Lessons from mutating a minibinder against a YqaJ recombinase domain

The target is a YqaJ viral recombinase domain-containing protein from a marine sediment metagenome.

Target sequence: MSGETKMWDYLRPKLKPYGHFERIESHETSVGTPDVSYCIEGYCNHLELKYTEKERGCVLRPSQSAWFRNRCRAKGQPWLLLHANIRQTRGYCLIPGTNVPGLVHTKDVKEWLHKGIMIWEGKIIIEQLVTFLGTYLMVSREGSDGKEKEESSGLILPSHIKRN

Starting binder sequence: SVRKVRLMIAVMRELMRNFSAQGFNNPKKVLELVVKVVDENLEEPDEEKFKKLVREFIEEHADEMPEYAENIEYVLQVFWEEFLKFWEKYQ

A model of the two together, with the target as the first chain:
Amino acid sequence: MSGETKMWDYLRPKLKPYGHFERIESHETSVGTPDVSYCIEGYCNHLELKYTEKERGCVLRPSQSAWFRNRCRAKGQPWLLLHANIRQTRGYCLIPGTNVPGLVHTKDVKEWLHKGIMIWEGKIIIEQLVTFLGTYLMVSREGSDGKEKEESSGLILPSHIKRN
Amino acid sequence: SVRKVRLMIAVMRELMRNFSAQGFNNPKKVLELVVKVVDENLEEPDEEKFKKLVREFIEEHADEMPEYAENIEYVLQVFWEEFLKFWEKYQ
Repeated sequence: MSGETKMWDYLRPKLKPYGHFERIESHETSVGTPDVSYCIEGYCNHLELKYTEKERGCVLRPSQSAWFRNRCRAKGQPWLLLHANIRQTRGYCLIPGTNVPGLVHTKDVKEWLHKGIMIWEGKIIIEQLVTFLGTYLMVSREGSDGKEKEESSGLILPSHIKRN
Repeated sequence: SVRKVRLMIAVMRELMRNFSAQGFNNPKKVLELVVKVVDENLEEPDEEKFKKLVREFIEEHADEMPEYAENIEYVLQVFWEEFLKFWEKYQ
């Protein structure tokens, strides 16, 4: 049983009360389509599952990178959830879709973790995961690229709002 | 419970819609705070207790939430209004 299949077997019953979740198994889907299609409180989206037991075992296929890039350019918000089960790094990392395409260039778990919006050490907190998966967010991509972060933050403070 | 998570999602959606229009960042901390306030106020919401909890959290994490801390009175009001709206709707 693959690590992603074990990961799904663990998550599926915990997610089931909060929405409709389906693992995509059709060969007619585009190469690179994320593993999980879901709908939570009227919001429908996709979630890719990744598992690693090795510090350099995080693999994003080029077709997956392209899928994420295209969905984000269309203003979608796909997600990637990494489960790292490494002696000194055990936990889950939720990575926003805008930060996913560049992961094709690295297998290093630390670089993947750096791109996450949320990290759960040890046990994942399902209520937090479901709340993010059910919420439309446009977050900064790439982390360290100032131009792209500024353009894609989506949070702009009008000057008249400051009262402190 | 399913009702609790439904409330968390609804509140999170409206808070992020509002705060993103204002240029605020850090959805991770907002989610942590939403989970906390829903957990503690699910049965009988109290405005003063609720706002105290939000203020204390934001002040404790002001380094990570500077825009929220700088606009605390606005943030308290938005948090309370959106929470109460959906809490009443899902009762």

All structures and effects on binding here are computed predictions, not measurements.

Trial 1 makes two mutations in the starting binder, N18Q and P27A. Asn18, in helix 1, has no lasting contact with the target, while Pro27, in helix 2, rests against the target's Ile117. The pair is predicted to strengthen binding and becomes the baseline, the best design so far. Gln18 also makes no lasting contact, but Ala27 now lies against the target's Leu137. A small, flexible replacement for proline may let the helix settle differently, though the two mutations cannot be credited separately.

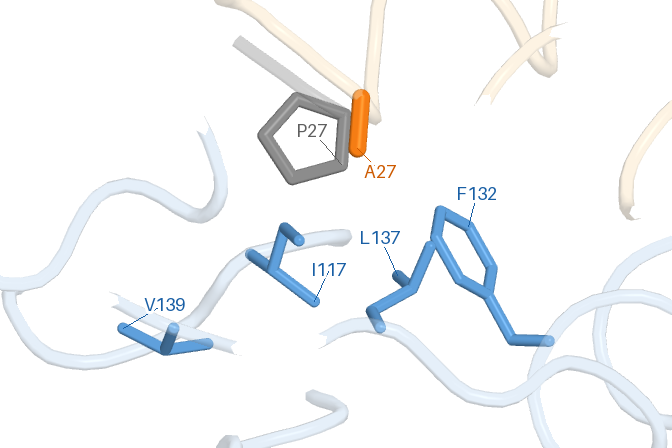
P27A, with the old side chain in gray, the new one in orange, and target residues Ile117, Phe132, Leu137 and Val139 in blue. These views use one predicted model apiece and draw its polar contacts as dashes; the description keeps to bonds found in a majority of the models.

Trial 2 places M8R and M16R in helix 1. Met8 grazes the target's Glu127 and Thr131, and Met16 packs against its Leu137. Together they are computed to be strongly unfavorable, so the baseline stands. Arg8 hydrogen-bonds to the target's Thr131 and Glu127 backbone, while Arg16 bonds to the Tyr136 backbone and lies along Tyr136, Leu137 and Met138. However, the binder shifts, and although its Val2 and Ile9 gain contacts, its Met12 loses the target's Thr131 and its Lys28 loses Met118. New hydrogen bonds may not repay the cost of bringing charges onto a largely nonpolar surface.

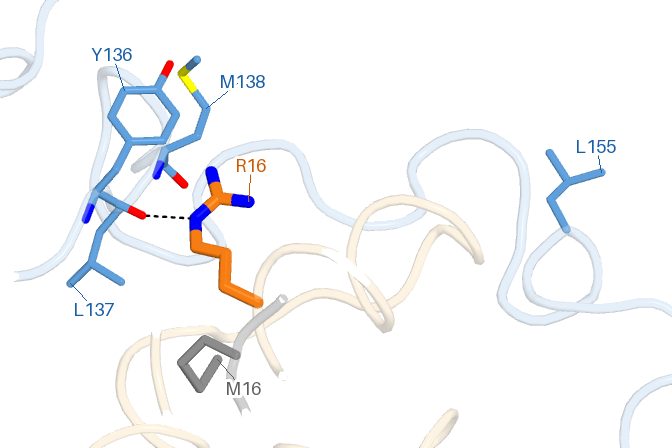
M16R beside target residues Tyr136, Leu137, Met138 and Leu155.

Trial 3 combines R13K and Q22M, again in helix 1. Arg13 hydrogen-bonds to the target backbone at Ile40, Glu41 and Gly134 and leans on Thr135, whereas Gln22 only brushes the target's Ile161. The variant is predicted to diminish binding sharply and is dropped. The pose moves, Lys13 keeps just a light touch on Thr135, and Met22 finds no stable partner. The lost hydrogen bonds are the likeliest cause: lysine preserves the charge, but lacks the broad guanidinium group with which arginine bridges several backbone carbonyls.

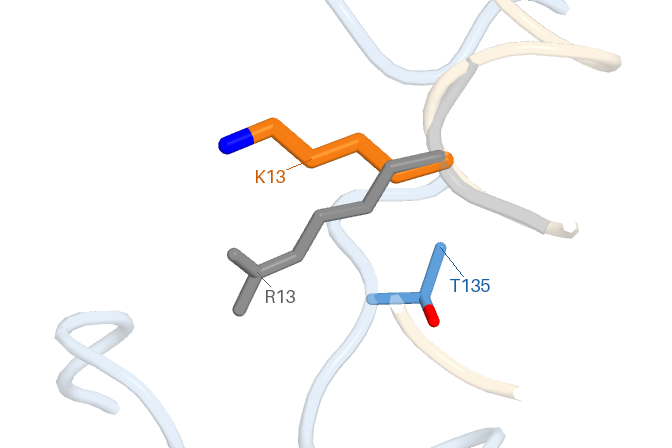
R13K near the target's Thr135, with the old binder laid onto the new pose.

Trial 4 introduces I9W, M16E and S20K along helix 1. Ile9 sits against the target's Thr131 and Met16 against its Leu137, while Ser20 has no regular contact. This set is predicted to weaken binding greatly and is discarded. The variant cannot be placed on the target with confidence, so its contacts are unknown. Tryptophan may be too bulky for position 9, and glutamate is a poor partner for a leucine, but neither explanation is tested alone.

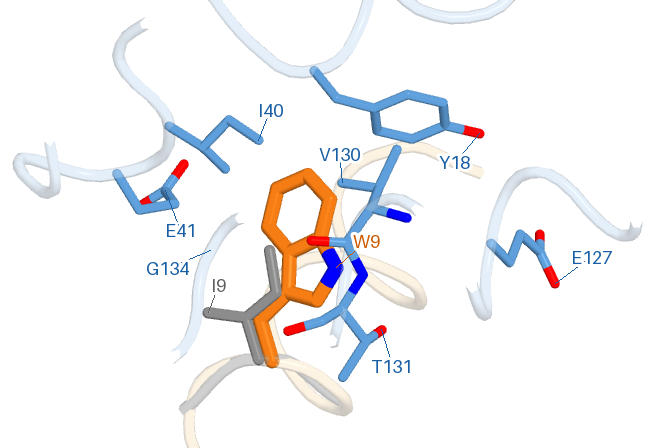
I9W laid onto the earlier design's pose, among target residues including Ile40, Glu41, Val130, Thr131 and Gly134.

Trial 5 tests F24Q, in the loop after helix 1, where Phe24 contacts the target's Ile161. A large boost in binding is predicted, and the variant becomes the baseline. Gln24 packs against the target's Pro96 and Leu137 and hydrogen-bonds to Thr98. The binder also repositions, bringing its Val2 against the target's Tyr18 and its Lys4 and Met8 against Glu127. The gain could come from the new polar contact, from the reseating of helix 1, or from both.

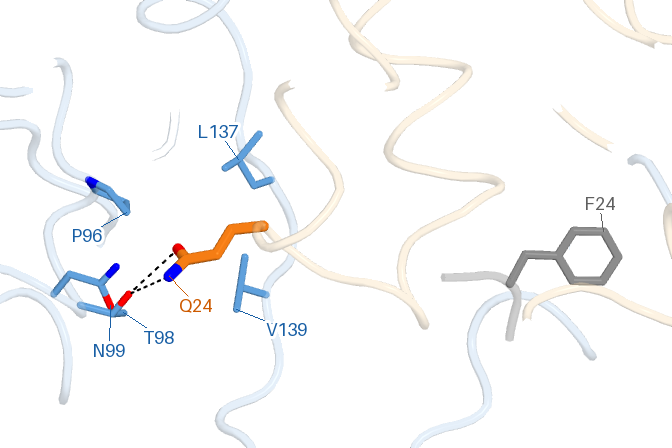
F24Q near target residues Pro96, Thr98 and Leu137, with the old binder laid onto the new pose.

Trial 6 makes E70Q in helix 4, where Glu70 lightly touches the target's Arg163. Predicted binding is essentially unchanged, and the baseline is kept. Gln70 has no persistent contact, which suggests that the glancing encounter between opposite charges contributes little.

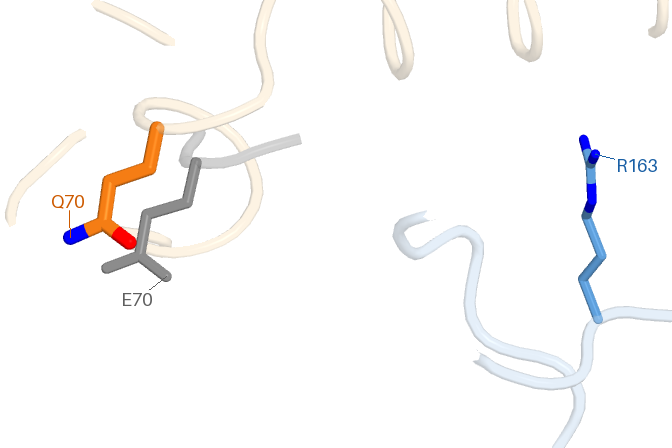
E70Q near the target's Arg163.

Trial 7 reverses a charge in helix 5 with K85E. Lys85 has no regular contact with the target. The mutation is computed to be neutral and is not retained. Glu85 is equally uninvolved, and the site is probably too distant for its charge to matter.

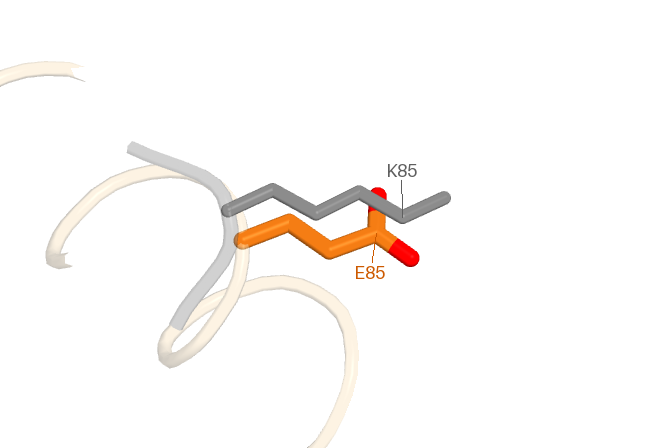
K85E, with no target residue close enough to be drawn.

Trial 8 shortens a helix 4 side chain with E67D. Glu67 lies against the target's Leu157. The prediction shows no real change in binding, so the baseline stays. Asp67 only just reaches Leu157, implying that this packing is dispensable.

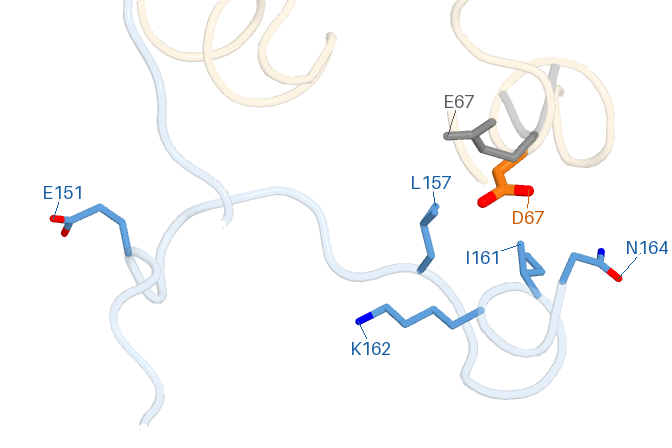
E67D near target residues Glu151, Leu157, Ile161 and Lys162.

Trial 9 brings together I9L, E67L and N71D. In this baseline, Ile9 lightly touches the target's Ile40, Glu41, Val130, Thr131, Gly134 and Thr135. Glu67 rests on the target's Leu157, and Asn71, in the loop after helix 4, on its Ile161. The combination is computed to be unfavorable and is set aside. Leu9 packs more closely against most of the same neighbors and Leu67 meets the target's Leu155, but Asp71 loses Ile161. The pose shifts too, separating the binder's Val2 from the target's Tyr18. Leucine may push helix 1 out of place, or aspartate may be ill suited to a nonpolar partner.

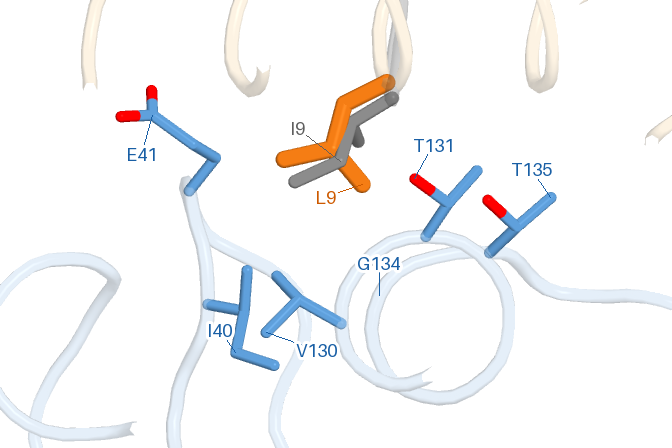
I9L among target residues Ile40, Glu41, Val130, Thr131, Gly134 and Thr135.

Trial 10 pairs E67K with N71S, replacing the residues that touch the target's Leu157 and Ile161, respectively. Binding is predicted to weaken, and the baseline remains. Neither new side chain holds a contact. As the binder moves, its Gln24 gains a hydrogen bond to the target's Gln77, while its Val35 leaves Gln128. Serine may be too short to reach Ile161, although the charge reversal at position 67 could also contribute.

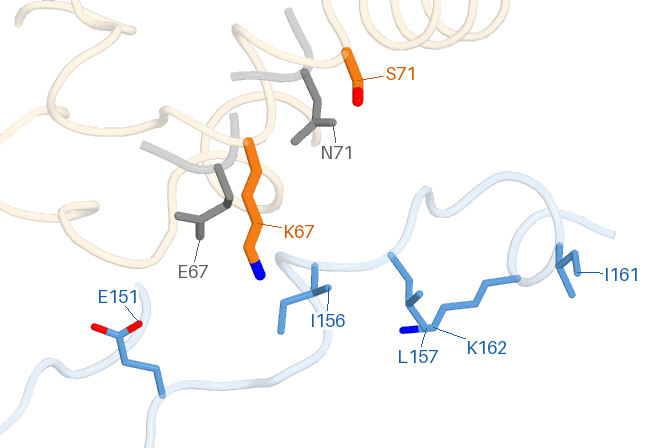
E67K and N71S near target residues Glu151, Leu157, Ile161 and Lys162.

Trial 11 makes E67Q alone, removing the charge from the residue beside the target's Leu157. The computed effect is negligible, and the mutation is not carried forward. Gln67 has no lasting contact, so neither the negative charge nor the packing seems necessary. This points toward Asn71, replaced in both trials 9 and 10, as the more sensitive residue, though it is never mutated by itself.

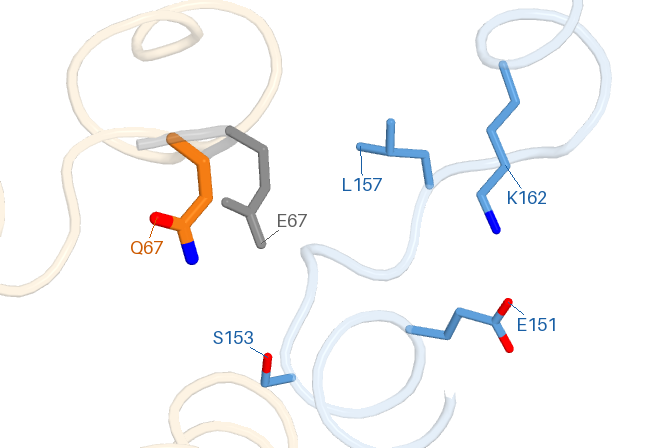
E67Q near target residues Glu151, Ser153, Leu157 and Lys162.

Trial 12 combines E14Y, Q24F and K89E. Glu14, in helix 1, skims the target's Ile156. Gln24 touches the target's Pro96 and Leu137 and bonds to Thr98, while Lys89, in helix 5, has no regular partner. The trio is predicted to boost binding and becomes the baseline. Yet none of the new residues contacts the target steadily, and the binder's Met16 loses its contact with Thr135. The contacts do not explain this gain. Since phenylalanine returns at position 24, the benefit of glutamine in trial 5 may depend on the rest of the design.

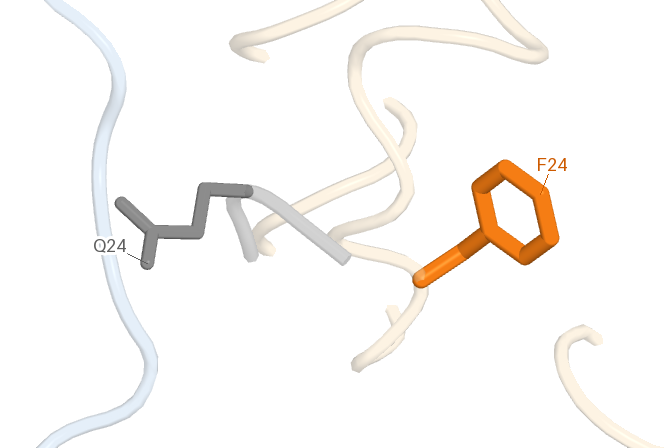
Q24F, with the old binder laid onto the new pose and no target residue close enough to be drawn.

Trial 13 restores a starting residue with Q18N. By now Gln18 lies against the target's Ile156 and hydrogen-bonds to its backbone. The reversal is computed to make little difference, so Gln18 stays. The shorter Asn18 merely grazes the target's Leu155, suggesting that even a well-defined hydrogen bond can be expendable.

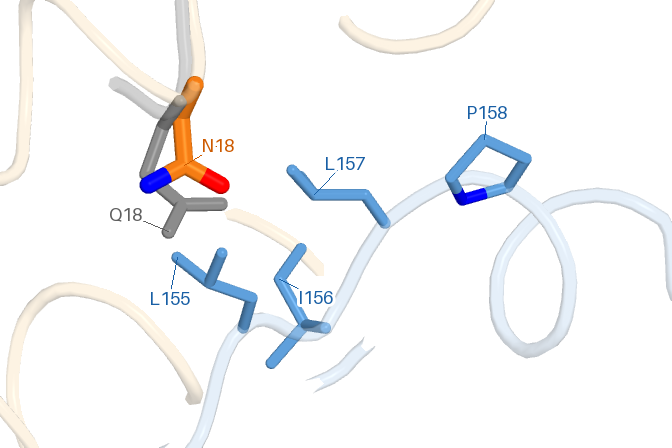
Q18N beside target residues Leu155, Ile156, Leu157 and Pro158.

Trial 14 makes R6H, N25V and V78L. Arg6, in helix 1, packs against the target's Glu41 and forms a salt bridge with it. The loop residue Asn25 brushes the target's Val139, and Val78, in helix 5, has no stable contact. Predicted binding stays about level, and the baseline is retained. His6 keeps the packing and hydrogen-bonds to Glu41, Val25 skims the target's Met138, Val139 and Ser140, and Leu78 reaches its Leu155. The binder's Ser20, Tyr68 and Tyr74 also gain contacts. These additions may be worth little, or may offset the lost salt bridge.

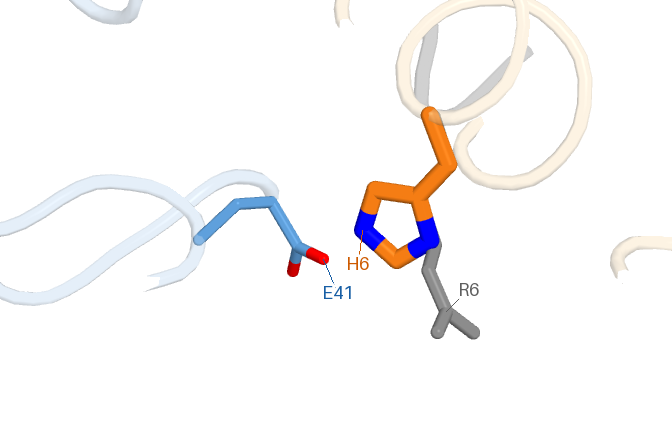
R6H beside the target's Glu41.

Trial 15 tests R6K and A21Y in helix 1. Arg6 pairs with the target's Glu41, and Ala21 touches its Ile156. The variant is computed to be neutral and is not adopted. Lys6 preserves both packing and salt bridge, and Tyr21 meets the same Ile156 as alanine does. Lysine probably suffices here because the job is to pair with one carboxylate, whereas Arg13 spans several backbone groups.

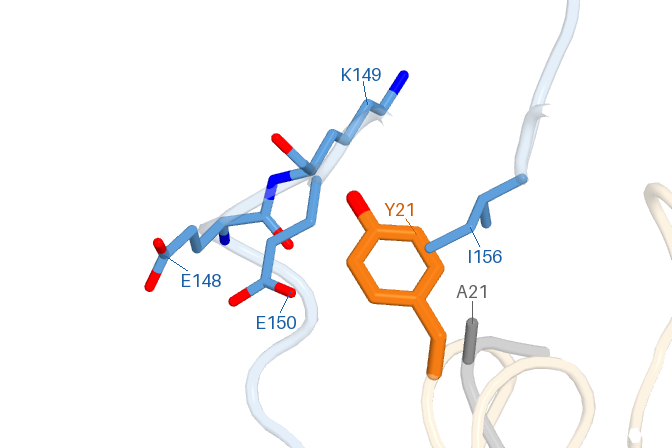
A21Y near target residues Glu148, Lys149, Glu150 and Ile156.

The best design overall comes from trial 12 and carries E14Y, N18Q, P27A and K89E, with position 24 back to phenylalanine. It is predicted to bind far more strongly than the starting design, and its interface is modelled with confidence.

Final binder sequence: SVRKVRLMIAVMRYLMRQFSAQGFNNAKKVLELVVKVVDENLEEPDEEKFKKLVREFIEEHADEMPEYAENIEYVLQVFWEEFLKFWEEYQ

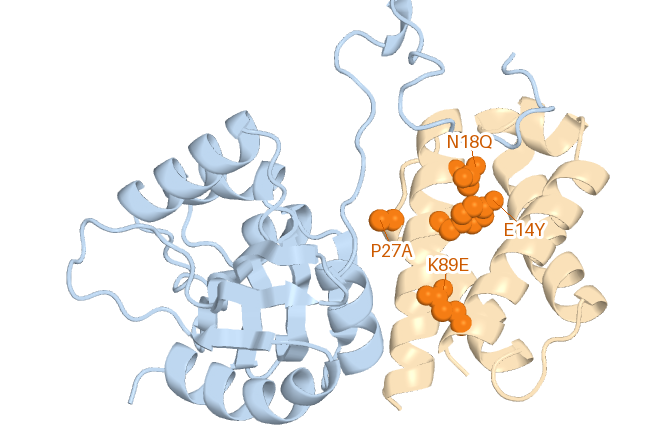
The final complex, with the target in pale blue, the binder in pale orange, and side chains that differ from the start as orange spheres.

For this target, the predictions favor an interface carried mainly by binder helices 1 and 2. Nonpolar side chains cover the target's surface: Val2 and Val5 at its Tyr18, Met12 and Leu31 at its Thr131 and Phe132, and Met16 and the small Ala27 at its Leu137. Polar anchors come from Lys4, paired with the target's Glu127, and Arg13, bonded to the target backbone at Ile40, Glu41 and Gly134. Position 6 appears to accept arginine, lysine or histidine opposite the target's Glu41. Toward the target's C-terminus, the binder's Tyr68, Asn71 and Tyr74 rest on Leu157, His160 and Ile161, while binder positions 18, 67, 70 and 85 tolerate some substitution.

The predictions disfavor variants that put charges at binder positions 8 or 16, or that replace Ile9, Arg13 or Asn71, although each warning comes from mutations made in combination. They favor preserving the overall fit of helix 1 over simply adding contacts.